The target is a bacterial low-complexity protein, or possibly one domain of it.

Target sequence: MSQNCPGCNLQGVDLGEASLMRANLAGANLSNAKLTRANLKWANLKGANLTGADLSGANLAGADLAGANLERANLTGANLEQTNLRGATIDGAIGLDLEKAIR

Starting antibody Fv: VH: DVQLQQSGAELVRPGASVKLSCKASGYTFTDYAMHWVKQTPVHGLEWIGAIYPSLDLAAYSQKFKGKATKTADKSSSTAYMELRSLTSEDSAVYYCTINDYKDPTLIYWGQGTLVTVSS VL: DIVMTQSPKSMSMSVGERVTLSCKASENIGNALSWYQQKPEQSPKLLIYGASNRFTGVPDRFTGSGSATDFTLTLSSVQAEDLADYYCGQNYKQPITFGAGTKLELK

Backbone model:
Amino acid sequence: MSQNCPGCNLQGVDLGEASLMRANLAGANLSNAKLTRANLKWANLKGANLTGADLSGANLAGADLAGANLERANLTGANLEQTNLRGATIDGAIGLDLEKAIR
Amino acid sequence: DVQLQQSGAELVRPGASVKLSCKASGYTFTDYAMHWVKQTPVHGLEWIGAIYPSLDLAAYSQKFKGKATKTADKSSSTAYMELRSLTSEDSAVYYCTINDYKDPTLIYWGQGTLVTVSS
Amino acid sequence: DIVMTQSPKSMSMSVGERVTLSCKASENIGNALSWYQQKPEQSPKLLIYGASNRFTGVPDRFTGSGSATDFTLTLSSVQAEDLADYYCGQNYKQPITFGAGTKLELK
Repeated sequence: MSQNCPGCNLQGVDLGEASLMRANLAGANLSNAKLTRANLKWANLKGANLTGADLSGANLAGADLAGANLERANLTGANLEQTNLRGATIDGAIGLDLEKAIR
Repeated sequence: DVQLQQSGAELVRPGASVKLSCKASGYTFTDYAMHWVKQTPVHGLEWIGAIYPSLDLAAYSQKFKGKATKTADKSSSTAYMELRSLTSEDSAVYYCTINDYKDPTLIYWGQGTLVTVSS
Repeated sequence: DIVMTQSPKSMSMSVGERVTLSCKASENIGNALSWYQQKPEQSPKLLIYGASNRFTGVPDRFTGSGSATDFTLTLSSVQAEDLADYYCGQNYKQPITFGAGTKLELK
């Protein structure tokens, strides 16, 4: 079964350490969600609301965050290798290391 | 009509396990998250966790990790919660309740299942 | 965890009186606050969601208000069928947490 929840309201959910590789979360509301150390490799997060989300230690390698809102998100220790951040909003994000991301 | 029909009351011994069920009807099972809530006179309403059928994932309150395991059967639109290593502290009414993926509000509640743990 | 504090713990009223119940959150939860009614031996029933929106079928004498940390449920004229326990719950962040409840009784 593919993980398919586009546009879902997942505000404030605790999905720490969740396995979400290749999940479809396009346009989902993940504001203030706990996604610590979650596996989001290759996930579709286009246009997702991640405002205030805790993504510390998350694996976002290859994930698509085009147009996503990452304002005040915690990305400390997150893996951003090849992560698409084109058009993403990052004001106040913590620990964001853009050297390996696609902008 | 949305309905959540829970399994019947359980009388169990300490140390045993019990598996509670919640059969959903009147909506598309994968459009909602299923939550479990414990109610006791001492602690009131306590959220145990949720299962997310569209994600095949479960979330647990830290207090209930190791105590509760939640599963769902999409083909029968039924959610399950197993409570293990039962003690008198697990005696409670347990509700299933749901939110639509568009709004996190817990909208519809099952009738509750009474679990009594006695020696 | 977000602590939800309800007051009073109980309240004795006459039919027709105006009642106000309080719910306070330990941190800003925006409008992510719901009110539930629970009668003896019944499950909770949703009254108010999003702090101020009445759920379908809820009489208009029930009014929710507030935001951020301070919320109220007002019954403009209590009826005999409104005697119940009332709980607030937040759905801003998991774990979802509830107040301890307010019991509404007849004088």

The site consists of target loops between S2 and N32. Binder residues carry H: for heavy chain or L: for light, target residues have no prefix, and numbering is sequential along each chain. All structures and binding effects here are computed, not measured. Each variant is compared with the parent sequence, the best design up to that point.

Could you say whether H:P104I is a favourable change for binding the target?

Prediction: Neutral, so the parent sequence stays. In CDR-H3, proline only grazes N9, whereas isoleucine rests against Q11. H:L55 also picks up Q3, but these additions bring no clear benefit here.

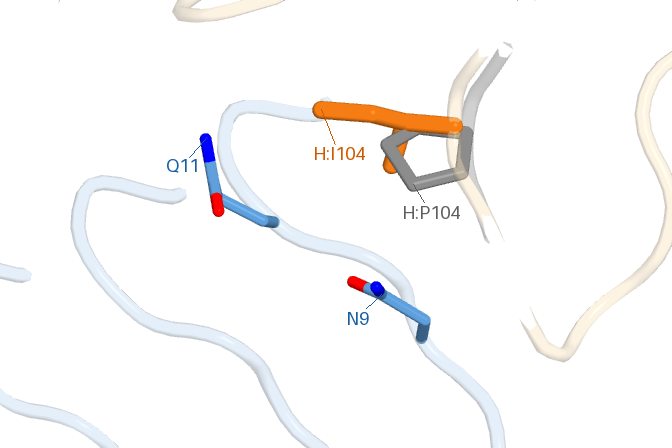
H:P104I near N9 and Q11, with the old side chain gray, the new one orange and target residues blue. Only one of the repeated predictions is pictured each time, with dashes for its possible hydrogen bonds; some don't hold up in repeat predictions, and the text doesn't count them.

In what direction, if any, would H:S54A, H:D100N and H:Y101L together move binding?

Prediction: Upward, and this becomes the parent sequence. H:A54 in CDR-H2 keeps its backbone hydrogen bond to N4, which needs no serine hydroxyl. In CDR-H3, H:100 loses a negative charge and makes no lasting target contact either way. H:L101 gives up tyrosine's contact with C5 but retains C8 and the backbone bond to N9, while H:L55 gains Q3. No single substitution can take the credit.

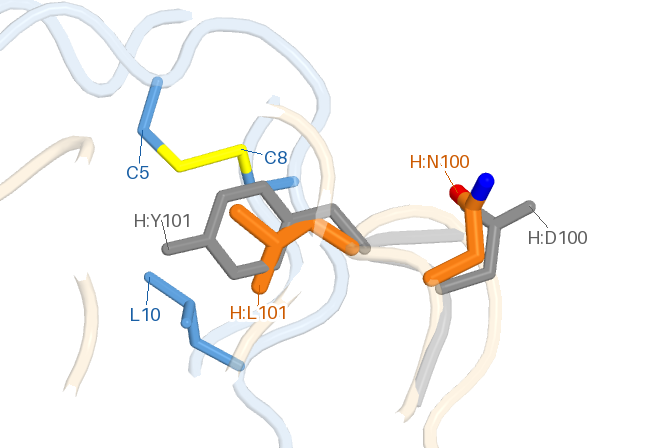
H:Y101L and H:D100N, shown with C5, C8 and L10.

Would combining H:Y52W, H:A59H and L:Y92T damage the interface?

Prediction: Yes, binding likely suffers badly, and the variant is dropped. In the parent sequence's CDR-H2, H:Y52 lies against L10 and H:A59 brushes D14, while L:Y92 in CDR-L3 hydrogen-bonds to Q11 and N32. The variant cannot be placed reliably on the target, so crowding by the larger residues and insufficient reach by threonine are only possibilities.

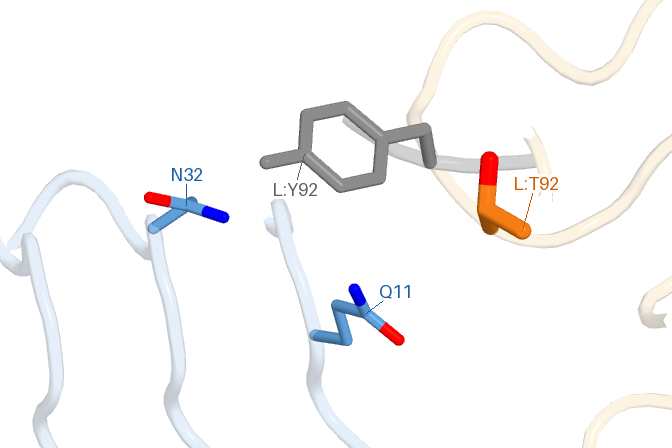
L:Y92T, shown with Q11 and N32.

What do H:L57V, H:P104L and L:Q94M together do to complex formation?

Prediction: It is disfavoured, so the parent sequence stands. H:V57 in CDR-H2 keeps L15 but loses A18 and L20, and H:L104 only skims N9 and Q11. In CDR-L3, methionine trades glutamine's hydrogen bonds with G12 and D14 for a backbone bond to Q11 and packing on L10, still touching V13. L:Y92 loses its bond to N32. New contacts elsewhere, including a salt bridge from H:K65 to D14, apparently fail to compensate.

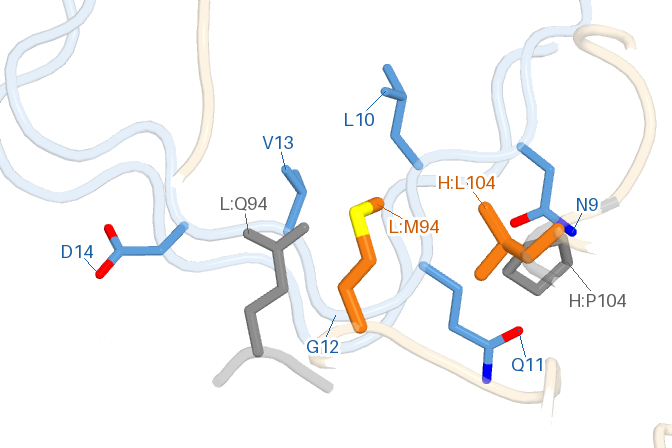
L:Q94M and H:P104L beside the target stretch from N9 to D14.

Does H:L57V alone reduce binding?

Prediction: No, it increases it, and the substitution is carried forward. This time valine preserves leucine's contacts with L15, A18 and L20. H:Y52 now reaches L15, and H:L55 reaches L20 and L25. The shorter side chain may let its neighbours settle onto this hydrophobic patch. A substitution from a losing combination can thus be useful by itself.

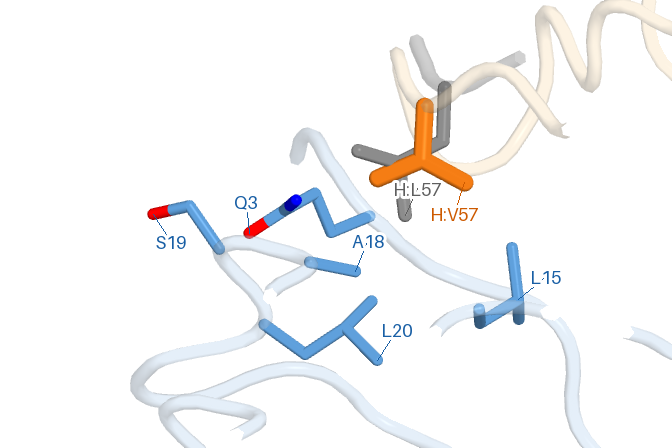
H:L57V, shown with L15, A18 and L20.

Is H:K102Y bad news for binding?

Prediction: Yes, it's bad news, and lysine stays. This CDR-H3 position only brushes N9, and tyrosine adds just a glancing contact with G7 while H:V57 loses A18. The ring seems to gain too little to repay that loss or the removal of lysine's charge.

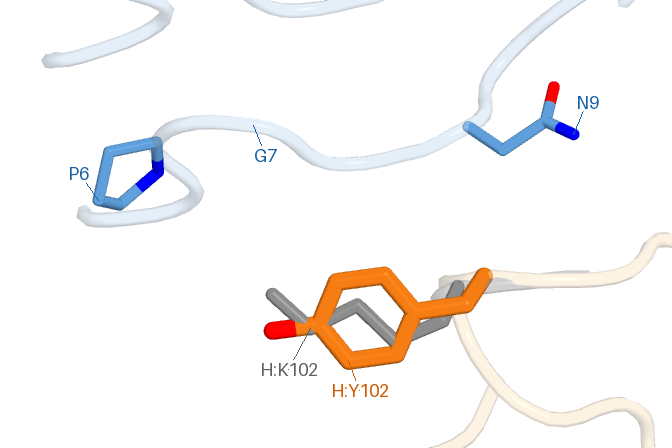
H:K102Y near P6, G7 and N9.

Could you say whether H:L101F is a favourable change?

Prediction: No, it is strongly unfavourable and is discarded. Phenylalanine keeps C8 and the backbone bond to N9, and adds C5 and L10, so the contacts alone do not explain the drop. A rigid ring may fit less comfortably than leucine, which would agree with the earlier gain when tyrosine was among the residues replaced.

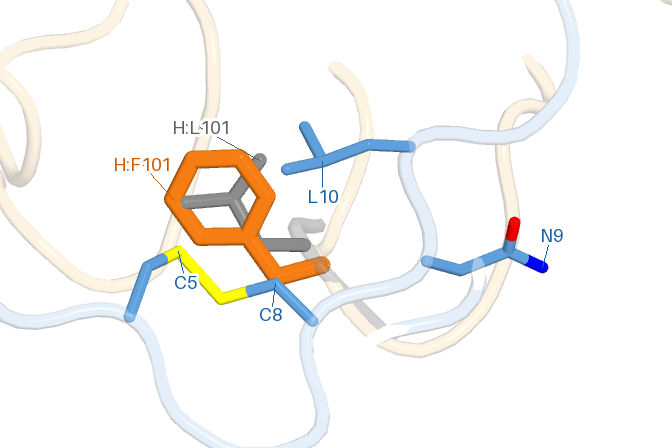
H:L101F, shown with C5, C8, N9 and L10.

Which way, if any, would H:L55V move binding?

Prediction: Sharply downward, so leucine is retained. In CDR-H2, valine still touches Q3 and C5 and keeps the backbone hydrogen bond to Q3, but falls short of L20 and L25. H:Y52 also shifts from L15 to V13. Leucine's extra length appears necessary to cover the hydrophobic patch from here.

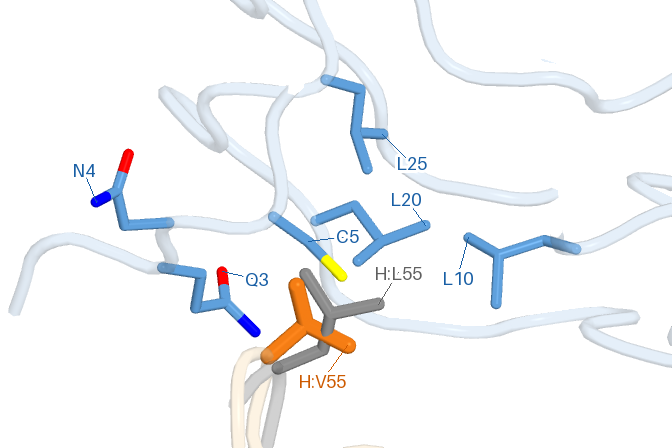
H:L55V, shown with Q3, C5, L20 and L25.

Would H:K102F damage the interface?

Prediction: Yes, binding likely suffers, and the parent sequence is kept. Phenylalanine exchanges lysine's light touch on N9 for packing against G7 and C8, and H:L101 gains C5, but H:Y52 loses L15. Both aromatics tried here coincide with a lost CDR-H2 contact, suggesting that they disturb the fit across the site.

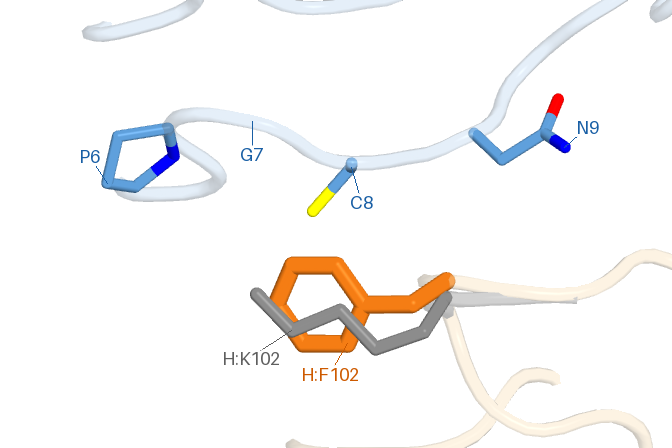
H:K102F beside G7, C8 and N9.

How does H:P104I affect complex formation in the current parent sequence?

Prediction: Complex formation is favoured, and isoleucine is adopted. As before, a faint proline contact with N9 gives way to packing on Q11, whose side chain offers some nonpolar surface. The local contacts do not explain why this helps now, though the intervening substitutions may have made them more valuable.

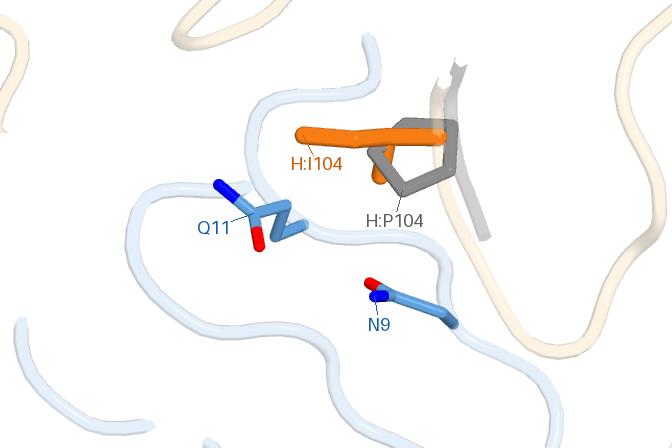
H:P104I, shown with N9 and Q11.

Does L:K93Q reduce binding?

Prediction: No, binding holds at about the same level, and the parent sequence is unchanged. Lysine in CDR-L3 just brushes G12, while glutamine packs against it and hydrogen-bonds to the backbone of N32. Such a bond may merely replace one made with water.

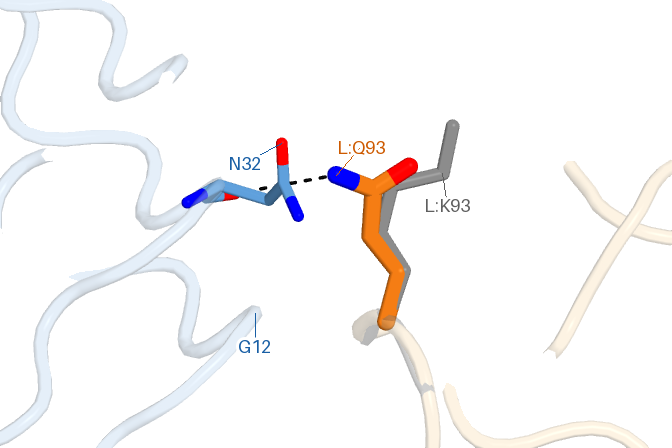
L:K93Q, shown with G12 and N32.

I would like to ask, if you don't mind, whether H:Y52L is bad news for binding.

Prediction: Yes, very bad news, so tyrosine remains. Its ring spans L10 and L15, whereas leucine hardly reaches L10 and misses L15. New packing between L:K93 and G12 does not rescue the variant. Hydrophobicity alone seems insufficient without the ring's breadth and reach.

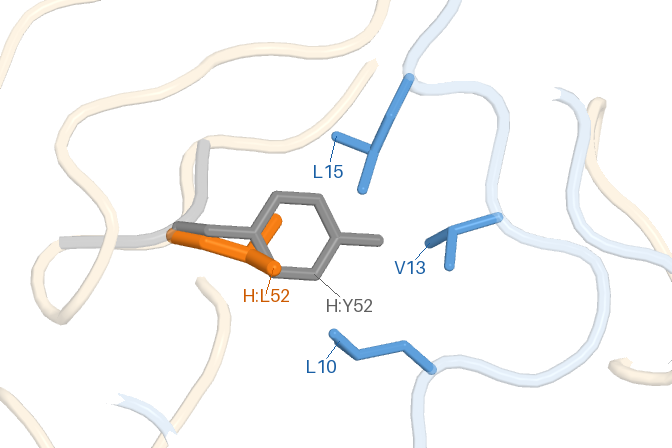
H:Y52L, shown with L10, V13 and L15.

Are H:K102R, H:I104L and L:Y92K favourable as a set?

Prediction: No, they are strongly unfavourable and are set aside. Arginine grazes N9 just as lysine does, H:L104 packs on N9 as well as Q11, and L:K93 gains packing on G12. L:K92 loses tyrosine's hydrogen bond to N32 and only skims Q11 and G12. That loss is a plausible cause, but it is not tested separately.

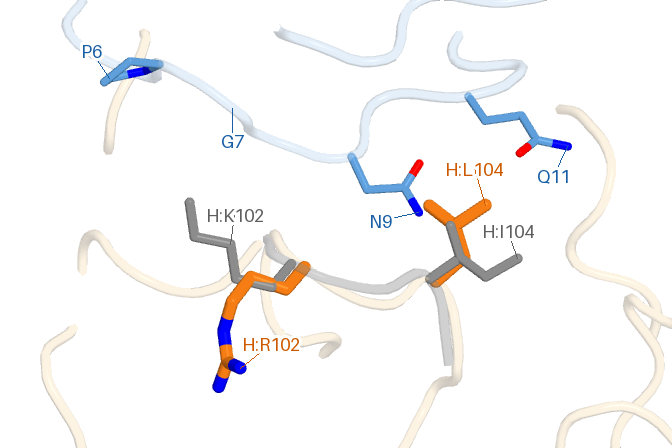
H:K102R and H:I104L near G7, N9 and Q11.

In what direction, if any, would H:L55H, H:D103H and L:Y92T move binding?

Prediction: Steeply downward, and none is kept. No dependable binding arrangement emerges. The substitutions put a polar ring where leucine covers L20 and L25, replace a CDR-H3 aspartate that lightly touches N9, and remove the tyrosine bonded to N32. Their individual effects cannot be separated.

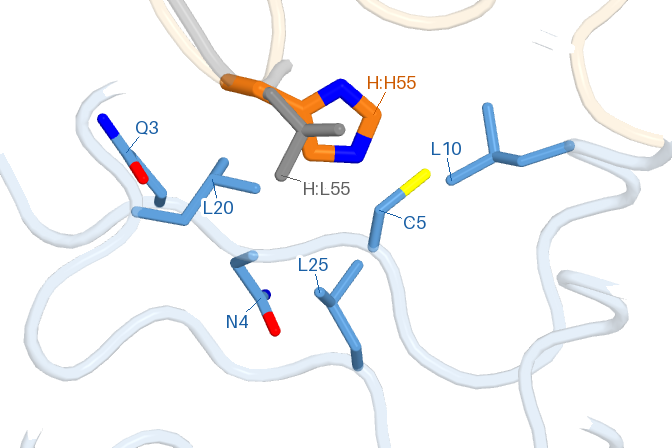
H:L55H, shown with Q3, C5, L20 and L25.

Would you be able to tell me whether H:A54G damages the interface?

Prediction: Yes, binding likely suffers, so alanine stays. Alanine's backbone bonds to both Q3 and N4, but glycine keeps only N4, although H:L101 gains C5. Glycine's flexibility may loosen this part of CDR-H2, showing how a side chain can matter to a backbone contact.

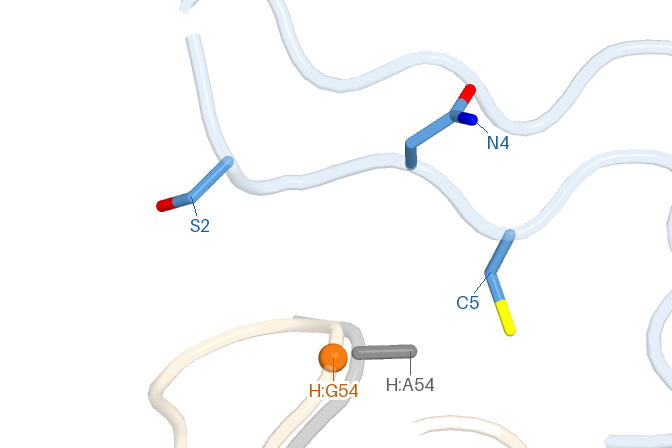
H:A54G near S2, N4 and C5.

What does H:A58R do to complex formation?

Prediction: It is disfavoured, and the parent sequence is retained. Alanine in CDR-H2 has only a marginal contact with L15. Arginine brushes D14 too but forms no salt bridge, and H:A54 loses its backbone bond to Q3. The added bulk may unsettle the loop without providing a useful charge pair.

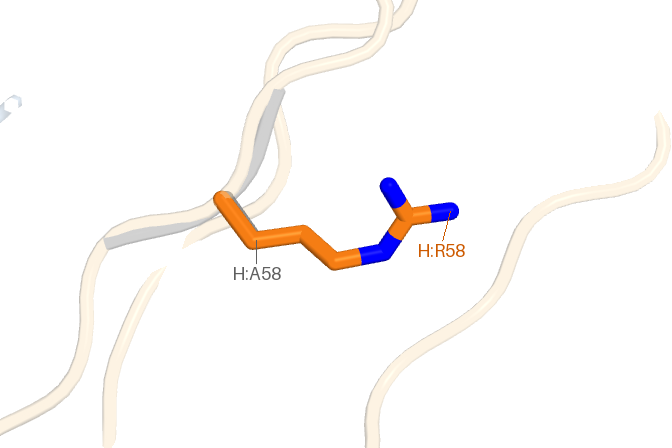
H:A58R, with no target residue close enough to be drawn.

Does H:L55R reduce binding?

Prediction: Yes, greatly, and it is rejected. Leucine nestles against Q3, C5, L20 and L25, whereas the arginine variant finds no trustworthy position on the target. Burying a charge among those leucines would probably be costly. Together with the valine result, this suggests that both length and nonpolar character matter here.

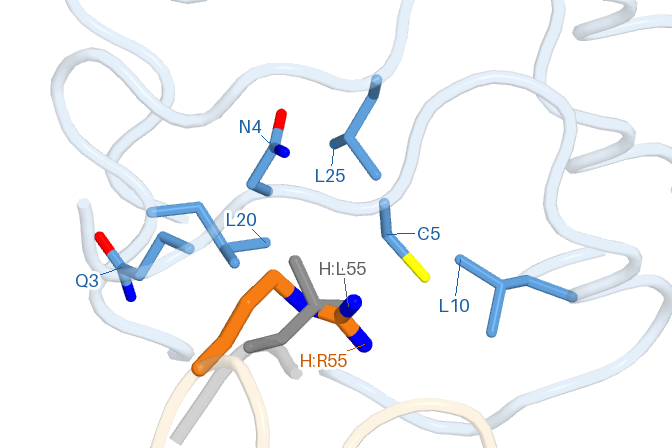
H:L55R laid onto the earlier design's pose, with Q3, C5, L20 and L25.

The best design overall carries H:S54A, H:L57V, H:D100N, H:Y101L and H:P104I, with the light chain unchanged. Its interface is modelled with confidence, and it is predicted to bind far better than the starting design.

Final sequence: VH: DVQLQQSGAELVRPGASVKLSCKASGYTFTDYAMHWVKQTPVHGLEWIGAIYPALDVAAYSQKFKGKATKTADKSSSTAYMELRSLTSEDSAVYYCTINNLKDITLIYWGQGTLVTVSS VL: DIVMTQSPKSMSMSVGERVTLSCKASENIGNALSWYQQKPEQSPKLLIYGASNRFTGVPDRFTGSGSATDFTLTLSSVQAEDLADYYCGQNYKQPITFGAGTKLELK

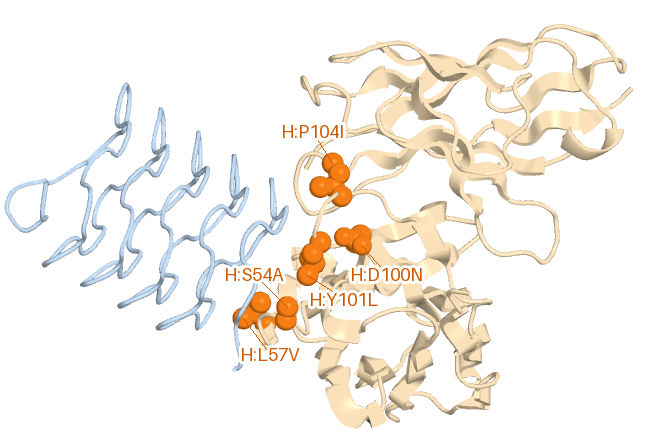
The whole final complex, with the target pale blue, the binder pale orange and side chains that differ from the start as orange spheres.

The predictions favour closely fitted CDR-H2 side chains over the target's hydrophobic patch: tyrosine at H:52 across L10 and L15, leucine at H:55 reaching L20 and L25, and the shorter valine at H:57 against L15, A18 and L20. Alanine at H:54 supports backbone bonds to Q3 and N4. In CDR-H3, they favour aliphatic residues, with leucine at H:101 against C8 and backbone-bonded to N9, and isoleucine at H:104 against Q11 once the other substitutions are present. L:Y92 and L:Q94 supply hydrogen bonds to N32, G12 and D14 and look worth keeping, though they are only changed in combinations. L:93 tolerates lysine or glutamine.

The predictions discourage a shorter or charged residue at H:55, leucine at H:52, glycine at H:54, arginine at H:58, and aromatic rings at H:101 or H:102. Extra contacts alone are a poor guide, especially when they come at the expense of the CDR-H2 fit.